The target was a 4Fe-4S ferredoxin-type domain-containing protein from Lachnospiraceae.

Target sequence: MPEKIKLDGCVNCRACEMACSLHHTGKFGYKYSSISIGLAGDGVGVCFKEPFTCDTCEGEGENNFQCVKYCYRAKDALRVFIAAQGKGISAV

Starting nanobody, numbered sequentially along the chain: QVQLVESGGALVQPGGSLRLSCAASGFTHDPYSVRWYRQAPGKEREWVAGMKYHNGRTSYEDSVKGRFTISRDDARNTVYLQMNSLKPEDTAVYYCNVLDLRNYWGQGTQVTVSS

All structures and binding outcomes described here came from computation rather than experiment.

The first mutant, D100E in CDR3, appeared detrimental to predicted binding. The binder's Asp100 had only grazed the target's Thr53, yet with glutamate the complex could not be modelled reliably. So marginal a contact did not explain the loss.

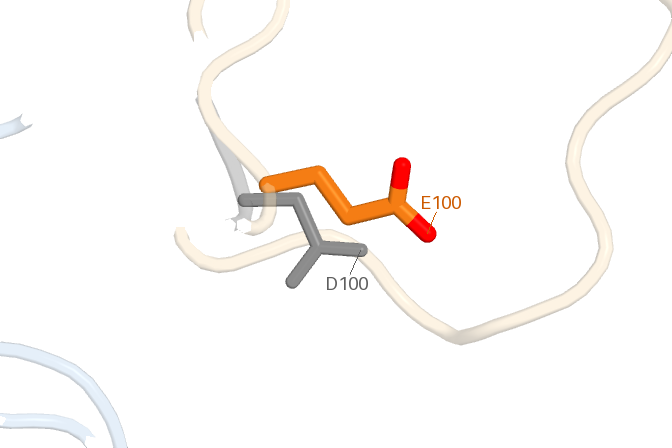
D100E, with the old side chain in gray and the new in orange; target residues, blue in these close-ups, are too distant to be drawn here. In every panel, a dashed line is a polar contact in that particular model; the text follows the consensus of the predictions, so the two can differ.

The affinity of L99R, also in CDR3, was estimated to be far lower than that of the starting design. The binder's Leu99 had packed against the target's Thr53 and Asp55, while the mutant had no dependable binding mode. Despite the nearby acid, this site probably suited a nonpolar side chain better than a long, charged one.

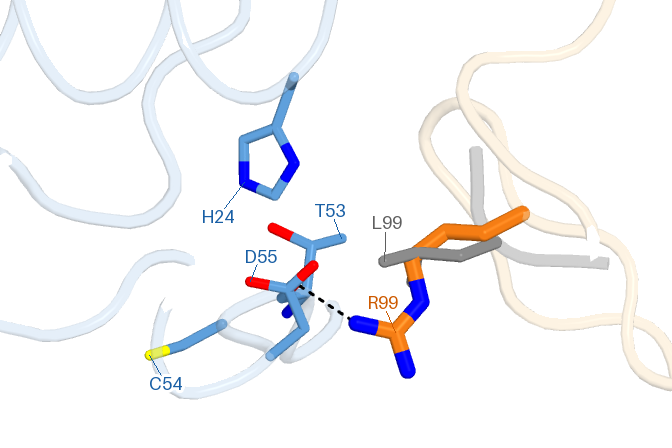
L99R beside the target's His24, Thr53, Cys54 and Asp55.

R35N, in CDR1, was predicted to leave the nanobody less able to bind. Its Arg35 had formed a salt bridge with the target's Glu58, and without it the placement of the binder became uncertain. Asparagine is shorter and neutral, and presumably could not replace that pairing.

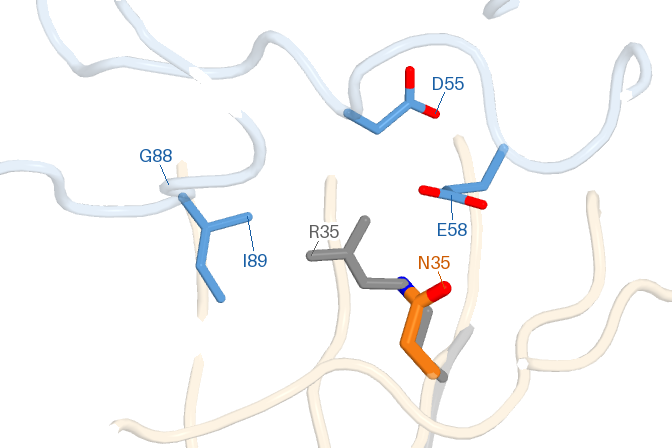
R35N with the target's Asp55 and Glu58.

For L99P, the computed affinity declined sharply. No reliable complex remained in place of the leucine's packing on the target's Thr53 and Asp55. Proline is nonpolar but has little reach and constrains the backbone, so hydrophobicity alone seemed insufficient here.

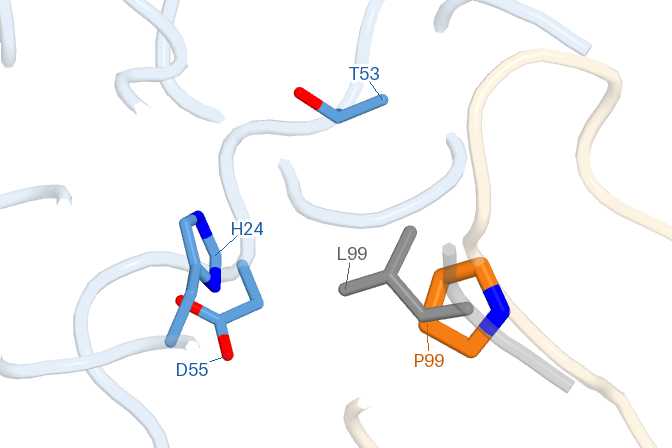
L99P, laid onto the earlier design's pose, near the target's His24, Thr53 and Asp55.

D100L appeared inconsequential for predicted binding. Leucine brushed the target's Thr53 much as aspartate had, suggesting that the charge was dispensable in this background. Elsewhere, the binder's Tyr32 lost its hydrogen bond to the backbone of the target's own Tyr32, and the binder's Asp62 came near the target's like-charged Glu62. The starting design was retained.

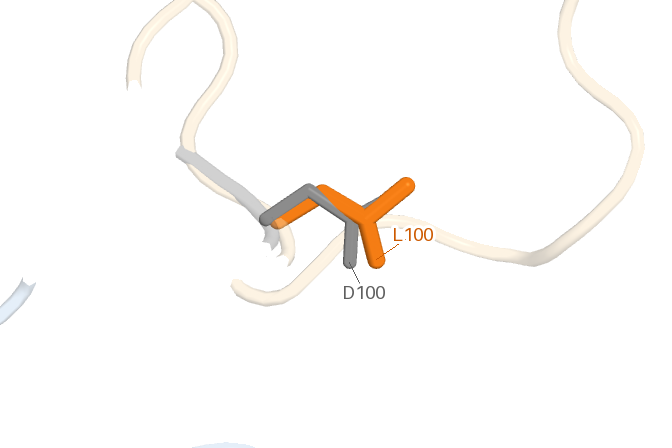
D100L, with no target residue near enough to be drawn.

The affinity of K52R+L99M+D100S was estimated to be close to that of the starting design, which again stayed in place. In CDR2, Lys52 had packed on and hydrogen-bonded to the target's His23 and formed a salt bridge with its Asp55. Arginine kept these contacts and added hydrogen bonds to the backbone of the target's His23 and Glu58. In CDR3, Met99 packed as leucine had, and Ser100 still only skimmed the target's Thr53. The combination was tolerated, although opposing effects could have cancelled.

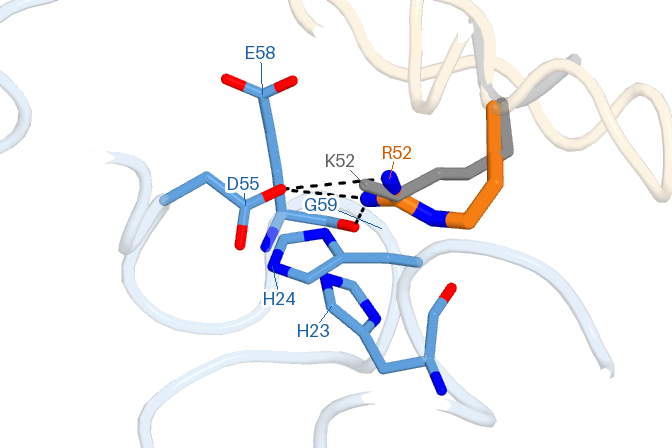
K52R among the target's His23, His24, Asp55, Glu58 and Gly59.

L101M, in CDR3, was predicted to leave the nanobody better able to bind, and it became the best design so far. Leucine had lightly touched the target's Lys31, Tyr32, Pro51 and Thr53, and methionine did the same except at Tyr32. The binder's Tyr32 also lost its hydrogen bond to the target backbone. The flexible methionine may have fitted more easily, but the contacts did not account for the gain.

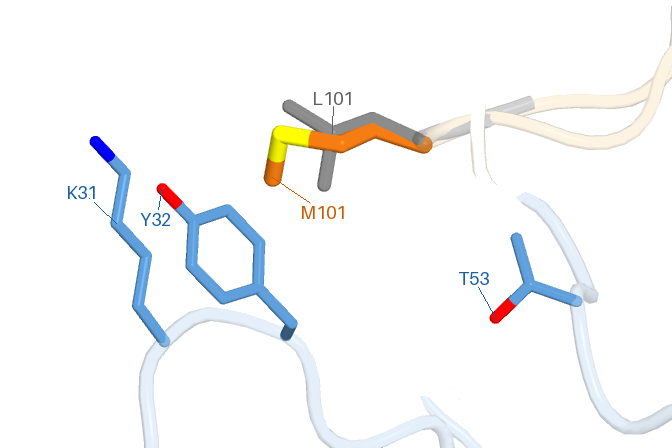
L101M near the target's Lys31, Tyr32 and Thr53.

For M101Y, made on this new background, the modelled affinity fell steeply. Methionine's light contacts with the target's Lys31, Pro51 and Thr53 gave way to a complex that could not be placed with confidence. A rigid aromatic ring may have been too bulky for the site.

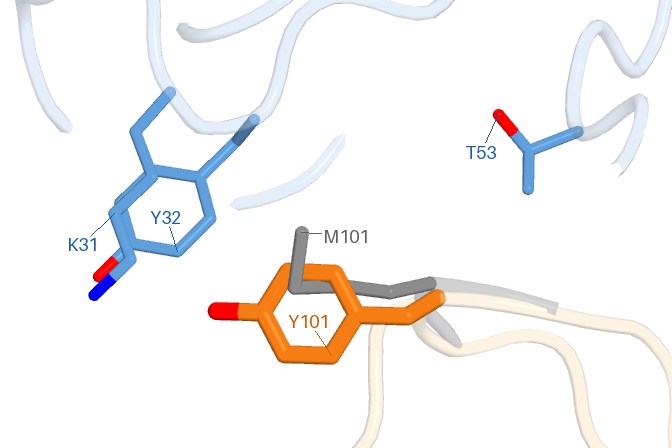
M101Y near the target's Lys31, Tyr32 and Thr53.

R102H, at the next CDR3 position, appeared detrimental to computed binding. Histidine packed on the target's Pro51 just as arginine had, so the contacts left the decline unexplained. Arginine's greater length or its positive charge may have mattered.

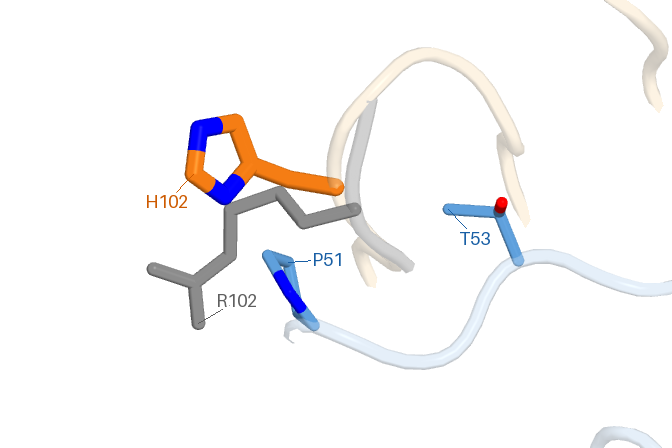
R102H beside the target's Pro51 and Thr53.

The affinity of R102N was estimated to be far below that of the best design so far. The short asparagine scarcely reached the target's Pro51. Hydrogen bonds were also lost from the binder's Asn103 to the backbone of the target's Phe52, and from framework Trp47 to the target's Glu58. Arginine's packing may therefore have helped to seat the wider interface.

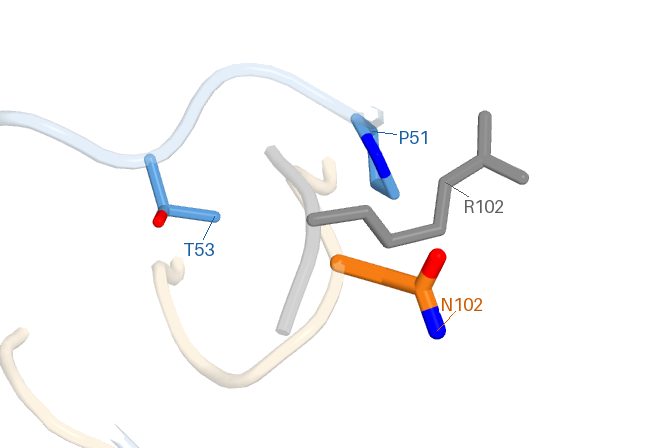
R102N beside the target's Pro51 and Thr53.

Y32S+R35Q+H54K was expected to leave the nanobody much less able to bind. In CDR1, Tyr32 had packed on the target's His24, Thr25 and Tyr32, and Arg35 had paired with its Glu58. In CDR2, His54 had rested on the target's Thr25 and Gly26. The mutant gave no trustworthy complex. Removing both rings and the salt bridge plausibly cost too much, though no single mutation could be blamed.

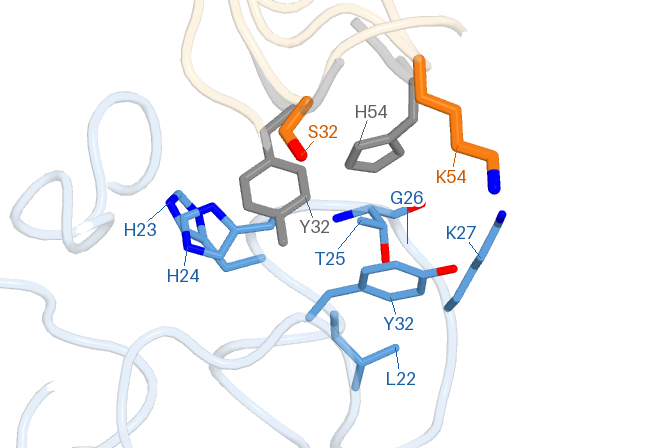
Y32S and H54K, laid onto the earlier design's pose, near the target's His24, Thr25, Gly26 and Tyr32.

For Y32V+R35N+K52T, the predicted affinity dropped heavily, and the binding mode was unresolved. All three side chains were shortened, giving up the tyrosine ring that lay on the target's His24, Thr25 and Tyr32, the salt bridge to its Glu58, and a lysine that by now only grazed its His23 and Glu58. R35N had been unfavorable alone and probably contributed.

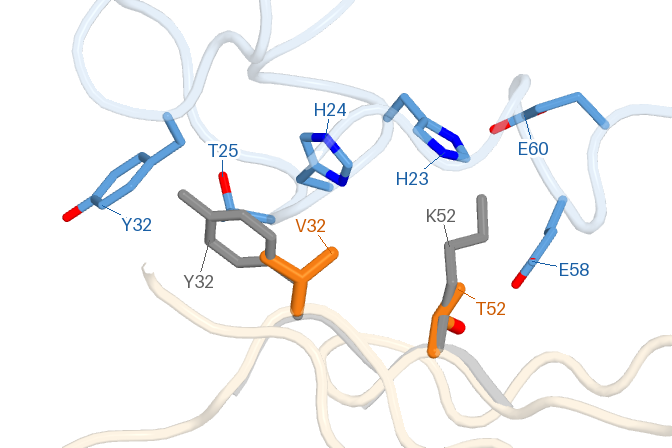
Y32V and K52T, laid onto the earlier design's pose, near the target's His23, His24, Tyr32 and Glu58.

L99N appeared strongly detrimental to predicted binding. Leucine had packed on the target's Thr53 and Asp55, whereas asparagine, similar in size but polar, yielded no reliable complex. Together with the arginine, proline and methionine mutants, this suggested a need for a nonpolar side chain of adequate reach.

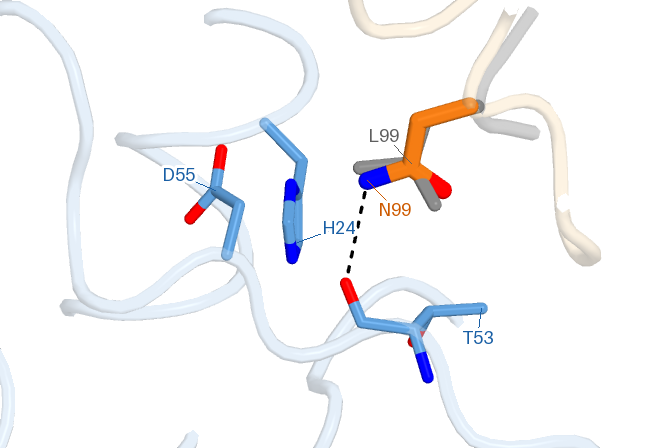
L99N near the target's His24, Thr53 and Asp55.

The affinity of Y32S+H54Y+R102Y was estimated to be much lower than that of the best design so far. The original residues had packed, respectively, on the target's His24, Thr25 and Tyr32, on its Thr25 and Gly26, and on its Pro51. No dependable model showed what replaced these contacts. Other substitutions of the binder's Arg102 had been unfavorable alone, making R102Y a suspect, but the effects could not be separated.

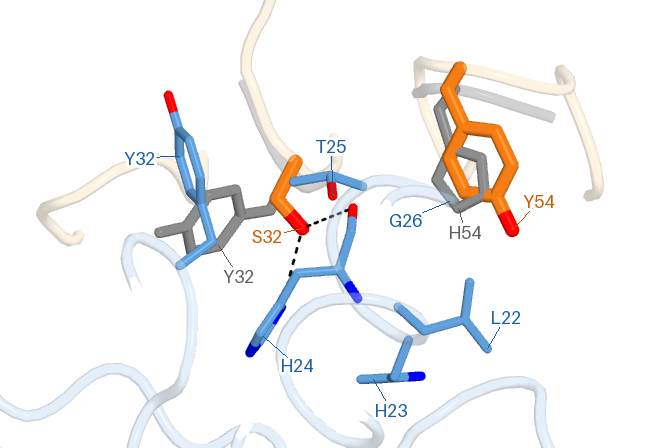
H54Y and Y32S near the target's His24, Thr25, Gly26 and Tyr32.

R35N, now on the L101M background, was predicted to leave the nanobody far less able to bind. Arginine had both packed on the target's Glu58 and formed a salt bridge with it, and asparagine again left the binder without a well-defined position. The repeated loss supported this charge pair as an anchor.

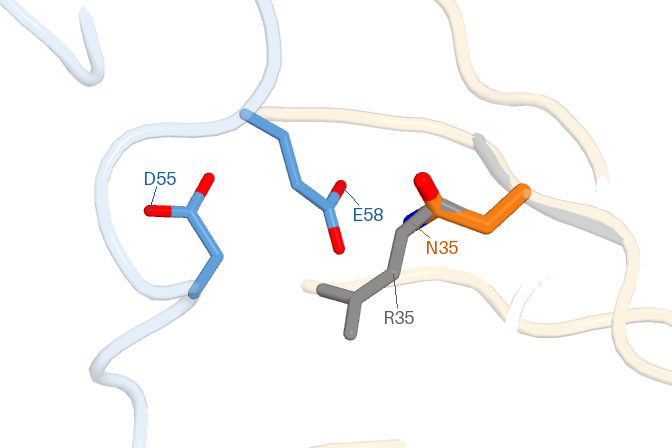
R35N, laid onto the earlier design's pose, with the target's Asp55 and Glu58.

For Y32E+K52R+H54Y, the computed affinity improved, and this mutant became the best design so far, retaining L101M. Glu32 gave up tyrosine's packing on the target's Thr25, but still packed on its His24 and Tyr32 and gained a hydrogen bond to His24. Where lysine had made only glancing contact, Arg52 packed on the target's His23 and His24, hydrogen-bonded to His23 and the Glu58 backbone, and formed a salt bridge with Asp55. Tyr54 kept histidine's packing on the target's Thr25 and Gly26 and extended it to His24.

In CDR3, Met101 now packed on the target's Tyr32, while Leu99 lost its packing on Asp55. Closer engagement of the histidines at the end of the target's helix was a plausible source of the gain. No mutation could take the credit alone, and K52R and H54Y had each appeared in combinations that brought no improvement.

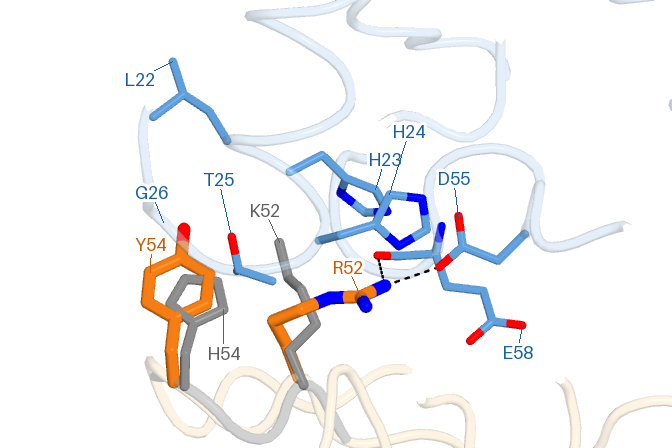
K52R and H54Y with the target's His23, His24, Thr25, Gly26, Asp55 and Glu58.

M101L, which restored the original leucine, appeared beneficial to predicted binding and was carried forward. Both side chains packed on the target's Lys31 and Tyr32, so the contacts did not explain the difference. Since the opposite exchange had been favored earlier, the preference seemed to depend on the rest of the interface.

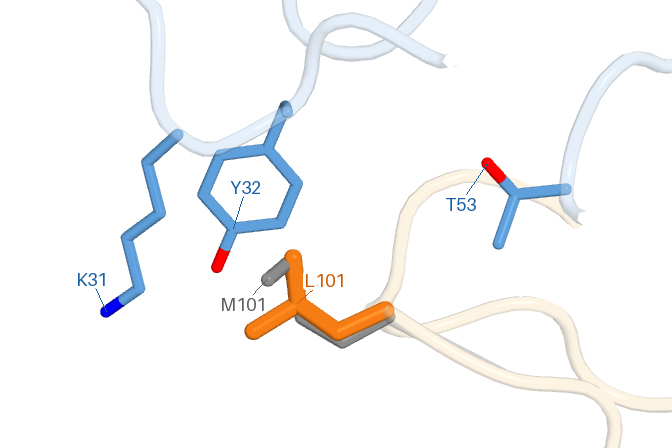
M101L beside the target's Lys31, Tyr32 and Thr53.

The affinity of D100T was estimated to be lower than that of the best design so far. Aspartate had just touched the target's Tyr32, and threonine made no consistent contact. Because leucine had been tolerated here in the starting design, an indirect effect on CDR3 shape seemed more likely than a simple need for charge.

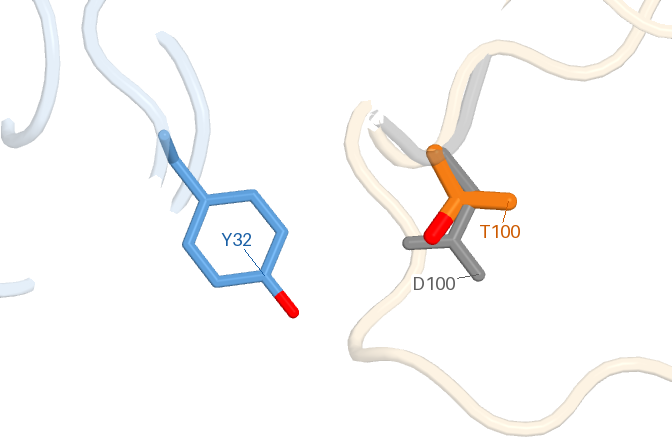
D100T near the target's Tyr32.

L101F was expected to leave the nanobody much less able to bind. Phenylalanine still packed on the target's Lys31 and Tyr32, so no lost contact explained the drop. As with tyrosine earlier, an aromatic ring probably fitted this site less well than leucine or methionine.

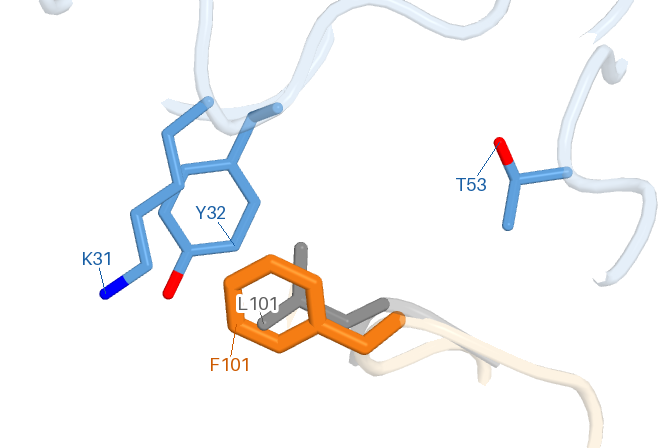
L101F beside the target's Lys31, Tyr32 and Thr53.

The best design overall carried Y32E+K52R+H54Y, with position 101 returned to leucine. Its interface was modelled with confidence, and its predicted binding was far better than that of the starting nanobody.

Final sequence: QVQLVESGGALVQPGGSLRLSCAASGFTHDPESVRWYRQAPGKEREWVAGMRYYNGRTSYEDSVKGRFTISRDDARNTVYLQMNSLKPEDTAVYYCNVLDLRNYWGQGTQVTVSS

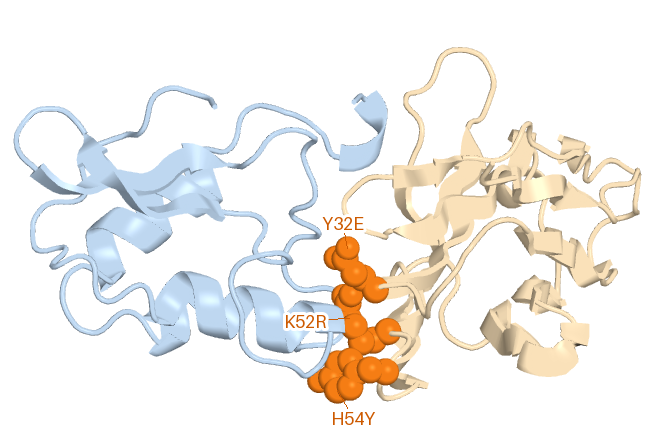
The final complex, with the target in pale blue, the binder in pale orange and the side chains that differ from the start as orange spheres.

Overall, the predictions favored long, basic side chains facing the target's acidic loop: Arg35 against Glu58, Arg52 against Asp55, and the unvaried Arg57 of CDR2 against Glu60. At the target's His23 to Gly26, they favored Glu32, Arg52 and Tyr54 as a set, combining hydrogen bonds with packing. In CDR3, they favored a medium-sized, nonpolar, nonaromatic residue at position 99, against the target's Thr53, and at position 101, against its Lys31 and Tyr32. Arg102 was preferred on the target's Pro51, and nothing improved on Asp100. The binder's Trp47 and Asn103, neither of them varied, added hydrogen bonds to the target's Glu58 and Phe52 backbone, respectively.

The changes to avoid, on these predictions, were a short, neutral residue at binder position 35, a polar or charged residue or proline at 99, glutamate or threonine at 100, an aromatic ring at 101, and a shorter side chain at 102.